How can a small helical protein grip a surface where greasy side chains sit among exposed backbone groups, a histidine and a glutamate? Covering the nonpolar parts is generally favorable, but each polar group stripped of water needs a new partner. That was the problem posed by this site on FabZ, a 3-hydroxyacyl-[acyl-carrier-protein] dehydratase from Fibrobacterota.

The target sequence was: MFDIQEIMKNVPHRYPFLLIDRVLDFKENESVTVLKNISINEAQFQGHFPSKPVFPGVYIIENMAQASCFLLAKSSGGIKENSVYYLGKVTKMSFIQPVVPGDQLITSVQIEKVFGDSAAVIARATVDGKLVAKGEMMFGMRKEA

The starting 63-residue minibinder was: SNEAFYAIMAAEYELEQSSGFDEEEFDEAFNEFYRIFENYFNGGDDEEILEQIAEFVERYFLQ

Predicted complex (target, then binder):
């Protein structure tokens, strides 16, 4: 289990778009499980939508991407000064049940395969043990100039 | 700005509620939308983002 300070060492994202509160489980080069609390005070609920607050699917994707970034960076000994992981594409993405304020979003990411500077992962998200979203993602690493 | 944010959220809702896409079309539209969201998320220019959203909506939801 890792707290927010360790998360911040392994992902570059910051307020207001850091979407992981805790790491619940981590298996180096294999998998990660993270937690995000979904609160009514989050900015996206102003626009999505005042009478029917639903956590947007694109935020679930970003939560999954940040969990993947943590898994890849932590397995590599942390974020390197001139390297970043980026989401190359998403496939077979399904939004199965709505996620609402008051939910705890539990996201598990498993490395499917690694090749060079790229990785393919499988992501699943649950609320109260029920599947709410799933998808497949491809990540790459890019050195910044 | 609030205007760019509301435009993004409205387009996201339309994409999630769409029933006219097969799996590949949905993945394609969603990946394109994600790039606009990523631009906004990383502090992109509001007018650029509004233009990107308008083009996205025109491409996938208007004839």
């Amino acid at each position: 289990m890792f707290d927010i300070q360790e998360i911040m060492k392994n992902v570059p994202h910051r307020y207001p778009f850091l979407l992981i509160d805790r790491v619940l489980d981590f298996k180096e080069n294999e998998s990660v499980t993270v937690l995000k609390n979904i609160s009514i005070n989050e900015a996206q609920f102003q626009g999505h939508f005042p009478s029917k607050p639903v956590f947007p699917g694109v935020y679930i994707i970003e939560n999954m991407a940040q969990a993947s970034c943590f898994l890849l960076a932590k397995s590599s000994g942390g974020i390197k000064e001139n390297s970043v992981y980026y989401l190359g594409k998403v496939t077979k993405m399904s939004f199965i049940q709505p996620v609402v304020p008051g939910d705890q979003l539990i996201t598990s990411v498993q490395i499917e395969k690694v090749f060079g500077d790229s990785a393919a992962v499988i992501a699943r998200a649950t609320v109260d043990g029920k599947l709410v979203a799933k998808g497949e993602m491809m990540f790459g690493m890019r050195k910044e100039a | 700005s609030n205007e760019a944010f509301y435009a993004i959220m409205a387009a996201e809702y339309e994409l999630e509620q769409s029933s006219g896409f097969d799996e590949e079309e949905f993945d394609e539209a969603f990946n394109e939308f994600y790039r606009i969201f990523e631009n906004y998320f990383n502090g992109g220019d509001d007018e650029e983002i509004l233009e990107q959203i308008a083009e996205f909506v025109e491409r996938y939801f208007l004839q």

All structures and outcomes here were computed rather than measured, so real binding may differ.

Trial 1 changed Phe30 to Trp in the binder's second helix, where the phenylalanine lay against the target's Val58, Ile61 and Phe95. With this substitution, predicted affinity climbed, and it was carried forward. Tryptophan kept those partners and added Gly57, probably because its larger ring covered more of the nonpolar patch.

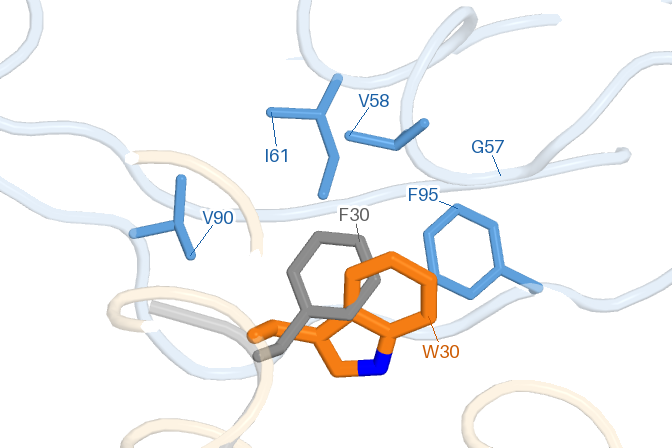
Phe30 to Trp, with the old side chain gray, the new one orange, and target Gly57, Val58, Ile61, Val90 and Phe95 blue. The close-ups each come from a single predicted structure, whose polar contacts are dashed; the text counts only contacts that most of the models share.

Trial 2 changed Phe41 to Arg, farther along that helix, where the ring touched the target's Phe17 and Glu62. Binding-wise, the variant was predicted to be about unchanged, so Phe41 stayed. Arginine kept both contacts, formed a salt bridge with Glu62 and hydrogen-bonded to target His13. The cost of dehydrating its charge, or contacts lost along the binder's first helix, may have offset those gains.

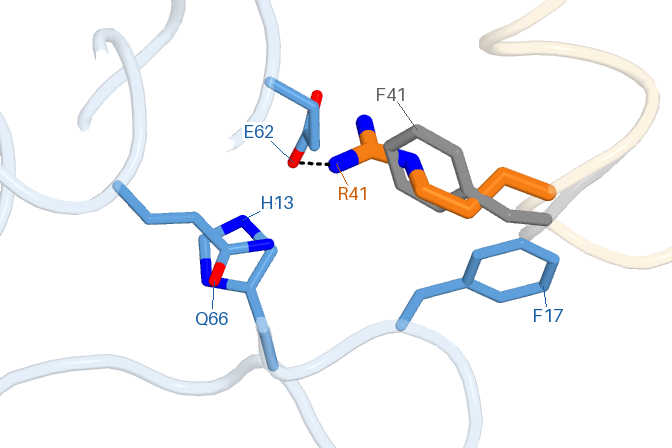
Phe41 to Arg, beside target His13, Phe17, Glu62 and Gln66.

Trial 3 combined Trp30 to Pro, Phe33 to Leu and Phe37 to Glu. All three second-helix rings touched target Val58, and Phe37 also reached Tyr59 and Glu62. The prediction was that the trio greatly weakened binding, and it was dropped. No reliable bound arrangement emerged. Proline can disrupt a helix and glutamate suits greasy surfaces poorly, but the individual effects could not be separated.

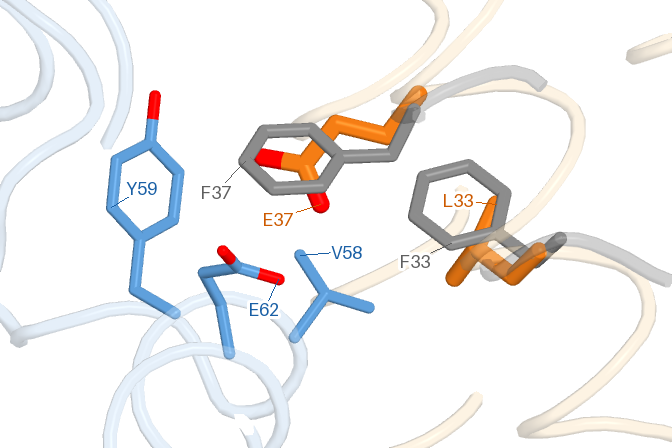
Phe37 to Glu and Phe33 to Leu, with target Val58, Tyr59 and Glu62.

Trial 4 paired Phe5 to Val with Trp30 to Tyr. Phe5, in the first helix, rested on the target's Ala43 and Gln44, while Trp30 covered the Val58 patch. Computed affinity for the target worsened, and neither was kept. Valine only grazed Gln44, and tyrosine lost Gly57 and Val58, suggesting that the smaller pair left too much uncovered.

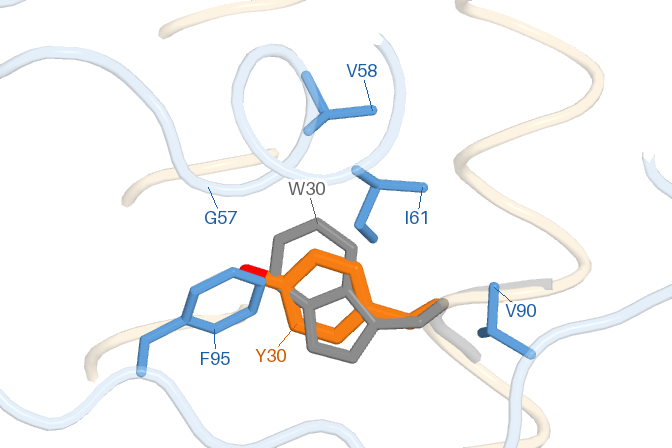
Trp30 to Tyr, among target Gly57, Val58, Ile61, Val90 and Phe95.

Trial 5 changed Met9 to Asp, at a first-helix position touching the target's His48 and Tyr59. With aspartate there, predicted affinity slipped, so Met9 remained. Asp9 hydrogen-bonded to His48 but left Tyr59, and binder Glu12 lost its own bond to His48. Giving up nonpolar packing for a short, charged group was apparently a poor trade.

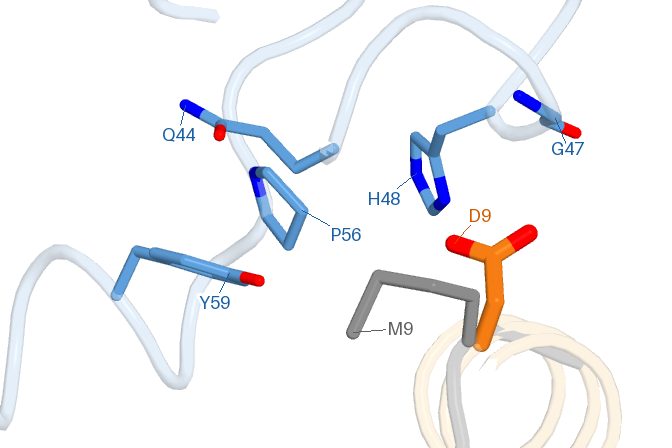
Met9 to Asp, near target Gln44, His48, Pro56 and Tyr59.

Trial 6 changed Phe41 to Met, again replacing the ring beside the target's Phe17 and Glu62. In modelled binding, the variant was improved, and it became the best design so far. Methionine touched the same partners, so the contacts did not explain the gain, though a flexible, uncharged chain may have fitted more comfortably.

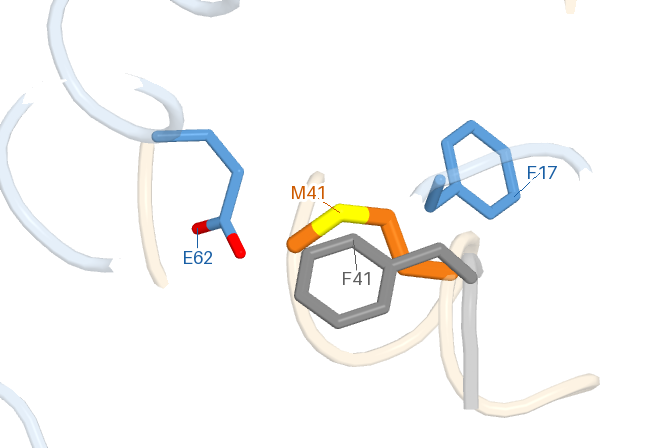
Phe41 to Met, beside target Phe17 and Glu62.

Trial 7 brought together Phe5 to Gly, Glu16 to Asn and Tyr34 to Trp. Phe5 touched target Ala43 and Gln44, and Glu16, also in the first helix, bonded to the Gly57 backbone. Tyr34, in the second, lay on target Ile61 and Leu87 and hydrogen-bonded to Glu62. The set was expected to weaken binding sharply and was discarded. The binder could not be placed with confidence. Glycine's poor helix formation, asparagine's shorter reach and the missing tyrosine hydroxyl were all plausible contributors.

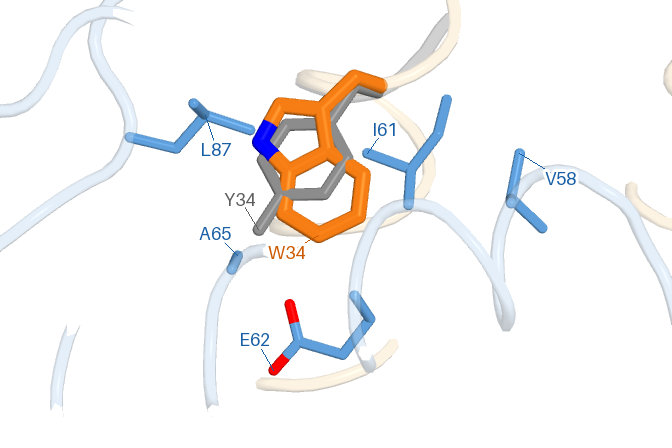
Tyr34 to Trp, among target Val58, Ile61, Glu62, Ala65 and Leu87.

Trial 8 changed Ala10 to Arg, at a first-helix position with no consistent target contact. Predicted affinity improved, and arginine was retained. It found no steady partner either, although binder Tyr13 now touched target His48. Any benefit was probably indirect, and its cause was unclear.

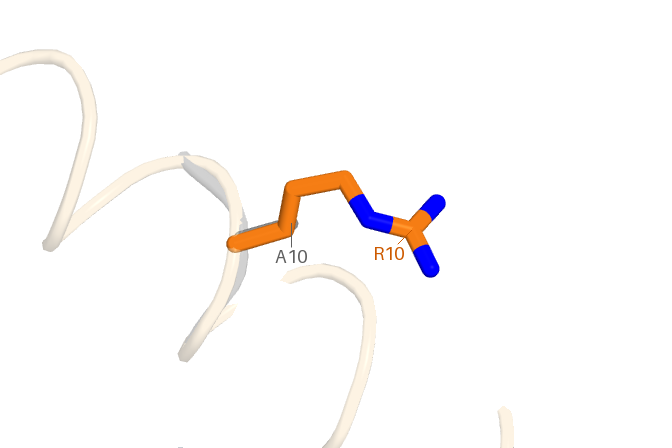
Ala10 to Arg, with no target residue close enough to be drawn.

Trial 9 paired Glu16 to Lys with Phe26 to Tyr. Glu16 bonded to the target's Gly57 backbone, while Phe26, in the second helix, just brushed Met93. With both made, computed affinity was roughly preserved, and the best design so far stood. Lysine gave up the bond and leaned on target Phe95, while tyrosine packed against Met93 and bonded to its backbone. Loss and gain may have cancelled.

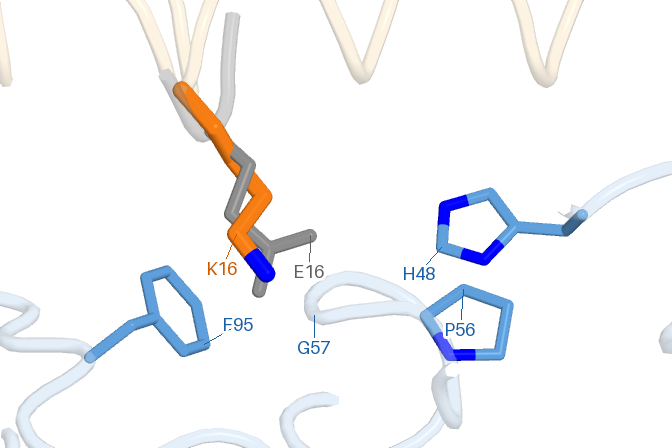
Glu16 to Lys, near target His48, Pro56, Gly57 and Phe95.

Trial 10 changed Met9 to Phe, where methionine now sat among the target's Gly47, His48, Pro56 and Tyr59. Binding-wise, the variant was predicted to be impaired, and it was set aside. The ring kept those neighbors and added Gln44, but binder Tyr13 lost His48. A bulky, rigid group may have fitted poorly despite touching more.

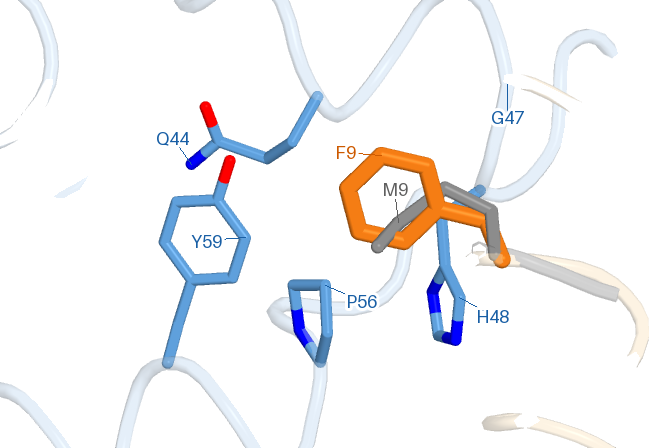
Met9 to Phe, among target Gln44, Gly47, His48, Pro56 and Tyr59.

Trial 11 changed Met41 to His, replacing the chain against the target's Phe17 and Glu62. The prediction was that this weakened binding, so methionine stayed. Histidine held Phe17 but lost Glu62. Phenylalanine, arginine and methionine had each reached both, so the compact polar ring may have been too short.

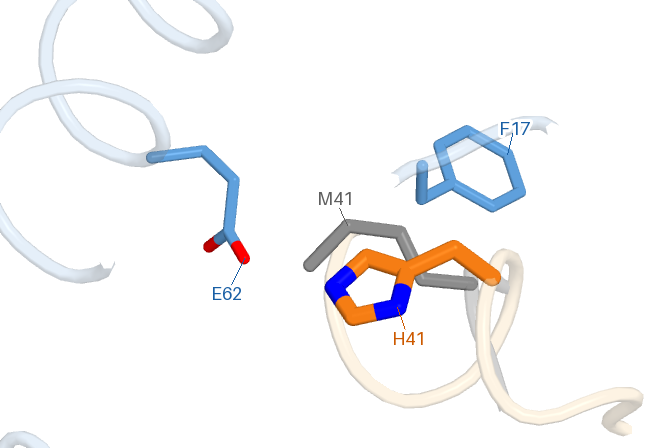
Met41 to His, beside target Phe17 and Glu62.

Trial 12 made Glu16 to Asn alone, altering the side chain bonded to the target's Gly57 backbone. Modelled affinity for the target worsened, and Glu16 was kept. Asparagine merely skimmed Gly57 and Phe95, probably lacking the reach to make the hydrogen bond.

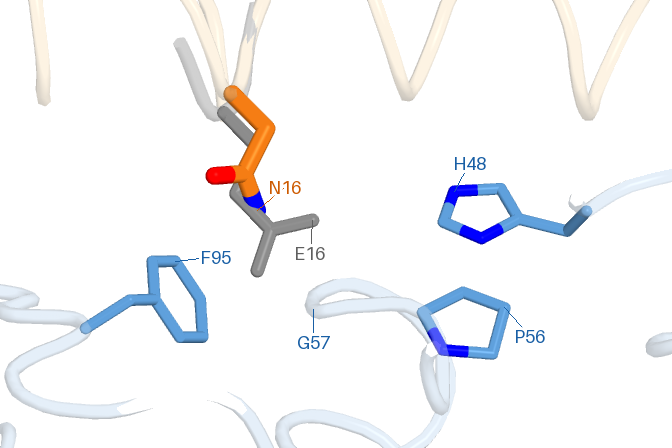
Glu16 to Asn, near target His48, Pro56, Gly57 and Phe95.

Trial 13 combined Tyr6 to Asp with Phe26 to Met. Tyr6, in the first helix, lay on the target's loop residues Gln46 and Gly47, and Phe26 lightly touched Met93. With this pair, predicted affinity rose, and both went forward. Neither new residue made a lasting target contact, leaving the gain unexplained, although the two rings were evidently dispensable.

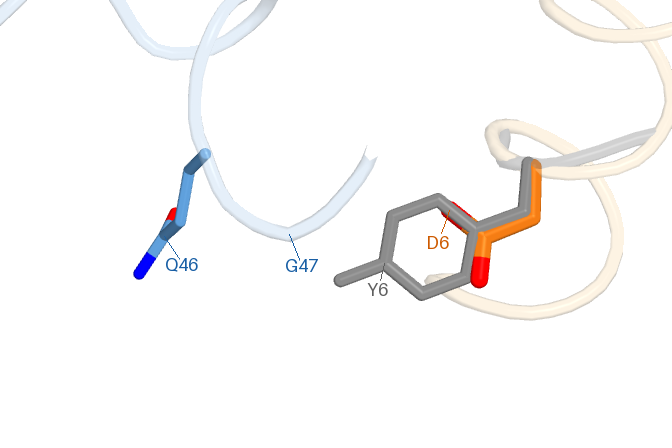
Tyr6 to Asp, with target Gln46 and Gly47.

Trial 14 made three first-helix substitutions: Phe5 to Leu, Met9 to Val and Glu12 to Ser. On the target, Phe5 touched Gln44, and Met9 met His48, Pro56 and Tyr59. Glu12 lay against Pro56 and Val58 and bonded to the backbone of Gly57 and Val58. In computed binding, the variant was improved, making it the best design so far.

Leu5 reached target Ala43 and Gln44, Val9 touched Gln44, His48 and Pro56, and Ser12 preserved the backbone bonds. Binder Glu16 also gained packing against Gly57 and Phe95. Smaller side chains may have let the helix settle closer while burying less charge, but no single substitution could be credited.

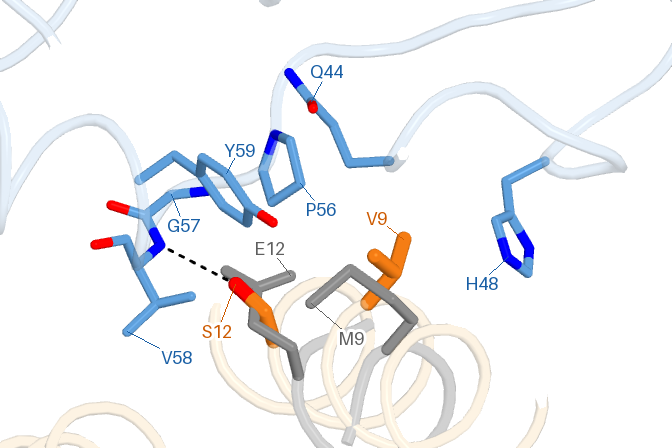
Glu12 to Ser and Met9 to Val, with target Gln44, His48, Pro56, Gly57, Val58 and Tyr59.

Trial 15 changed Tyr40 to Leu, where the second helix met target Phe17. This was expected to leave binding about unchanged, so Tyr40 remained. Leucine kept the contact, and binder Phe37 now touched Phe17 too, suggesting that nonpolar bulk sufficed here without a ring or hydroxyl.

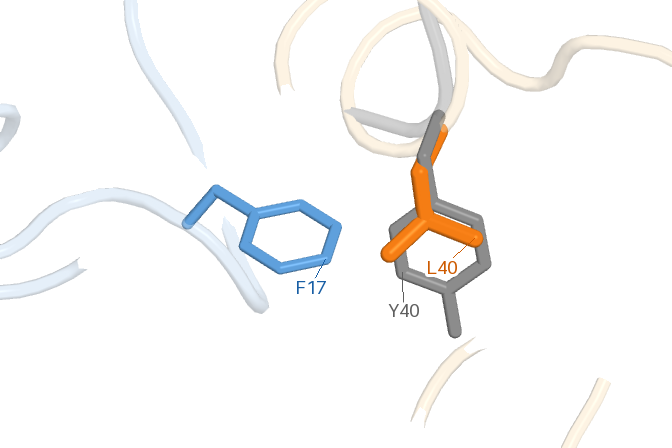
Tyr40 to Leu, beside target Phe17.

Trial 16 combined Asp6 to Met, Trp30 to Phe and Tyr34 to Leu. Asp6 by now hydrogen-bonded to target His48, Trp30 covered the Val58 patch, and Tyr34 touched Ile61 and Leu87 while bonding to Glu62. Predicted affinity worsened greatly, and the set was rejected. Met6 moved to target Gln44 and Gly47, Phe30 gained Met93 but lost Gly57 and Val58, and Leu34 touched Ile61 and Val90 with no bond to Glu62. Undoing the first trial probably hurt, and the lost hydrogen bonds, including binder Arg35's to the Leu87 backbone, may have added to the damage.

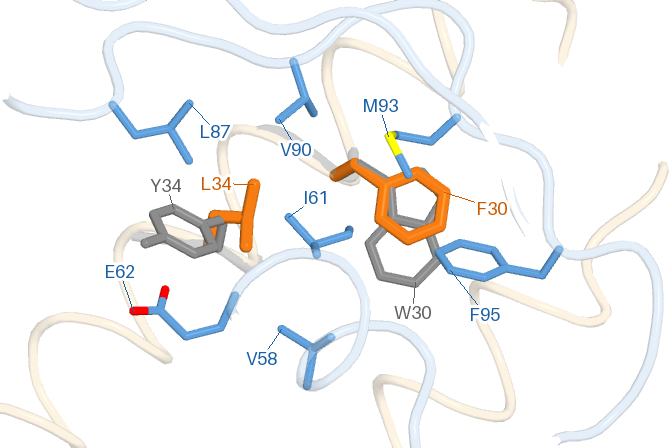
Trp30 to Phe and Tyr34 to Leu, among target Val58, Ile61, Glu62, Leu87, Val90, Met93 and Phe95.

Trial 17 changed Arg10 to Asn, where arginine only brushed the target's Gly47, His48 and Phe49. With asparagine there, modelled affinity was essentially preserved, and Arg10 stayed. Asn10 had no steady partner, and binder Asp6 and Val9 lost His48 at little apparent cost. The position seemed not to require a positive charge.

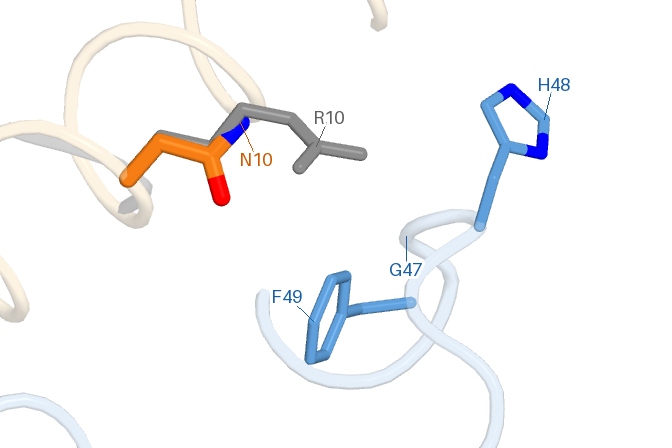
Arg10 to Asn, near target Gly47, His48 and Phe49.

The best design overall came from trial 14 and carried Leu5, Asp6, Val9, Arg10, Ser12, Met26, Trp30 and Met41. Its interface was confidently modelled, and it was predicted to bind far better than the start.

Its sequence was: SNEALDAIVRASYELEQSSGFDEEEMDEAWNEFYRIFENYMNGGDDEEILEQIAEFVERYFLQ

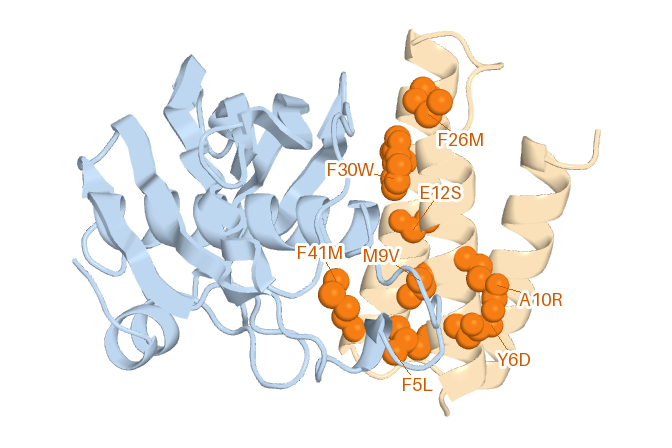
The final complex, with the target pale blue, the binder pale orange and side chains that differ from the start as orange spheres.

For this target, the predictions favored an aromatic core on the binder's second helix. Trp30 covered the target's Gly57, Val58, Ile61 and Phe95, Phe33 and Phe37 joined it around Val58, and Tyr34 combined packing with a hydrogen bond to Glu62, though these last three were only ever changed in groups. Beside target Phe17, flexible methionine did best at binder position 41, while position 40 accepted tyrosine or leucine. Binder Asp27, Asn31 and Arg35, never varied, bonded to the target backbone between Leu87 and Lys92.

On the first helix, the predictions favored modest nonpolar side chains at positions 5 and 9 together with serine at 12, which joined Glu16 in bonding to the target backbone around Gly57. Position 10 suited a polar residue, and positions 6 and 26 needed no ring. They argued against aspartate or phenylalanine at 9, asparagine at 16, histidine at 41, and combinations that shrank the aromatic core or put proline and charge into it.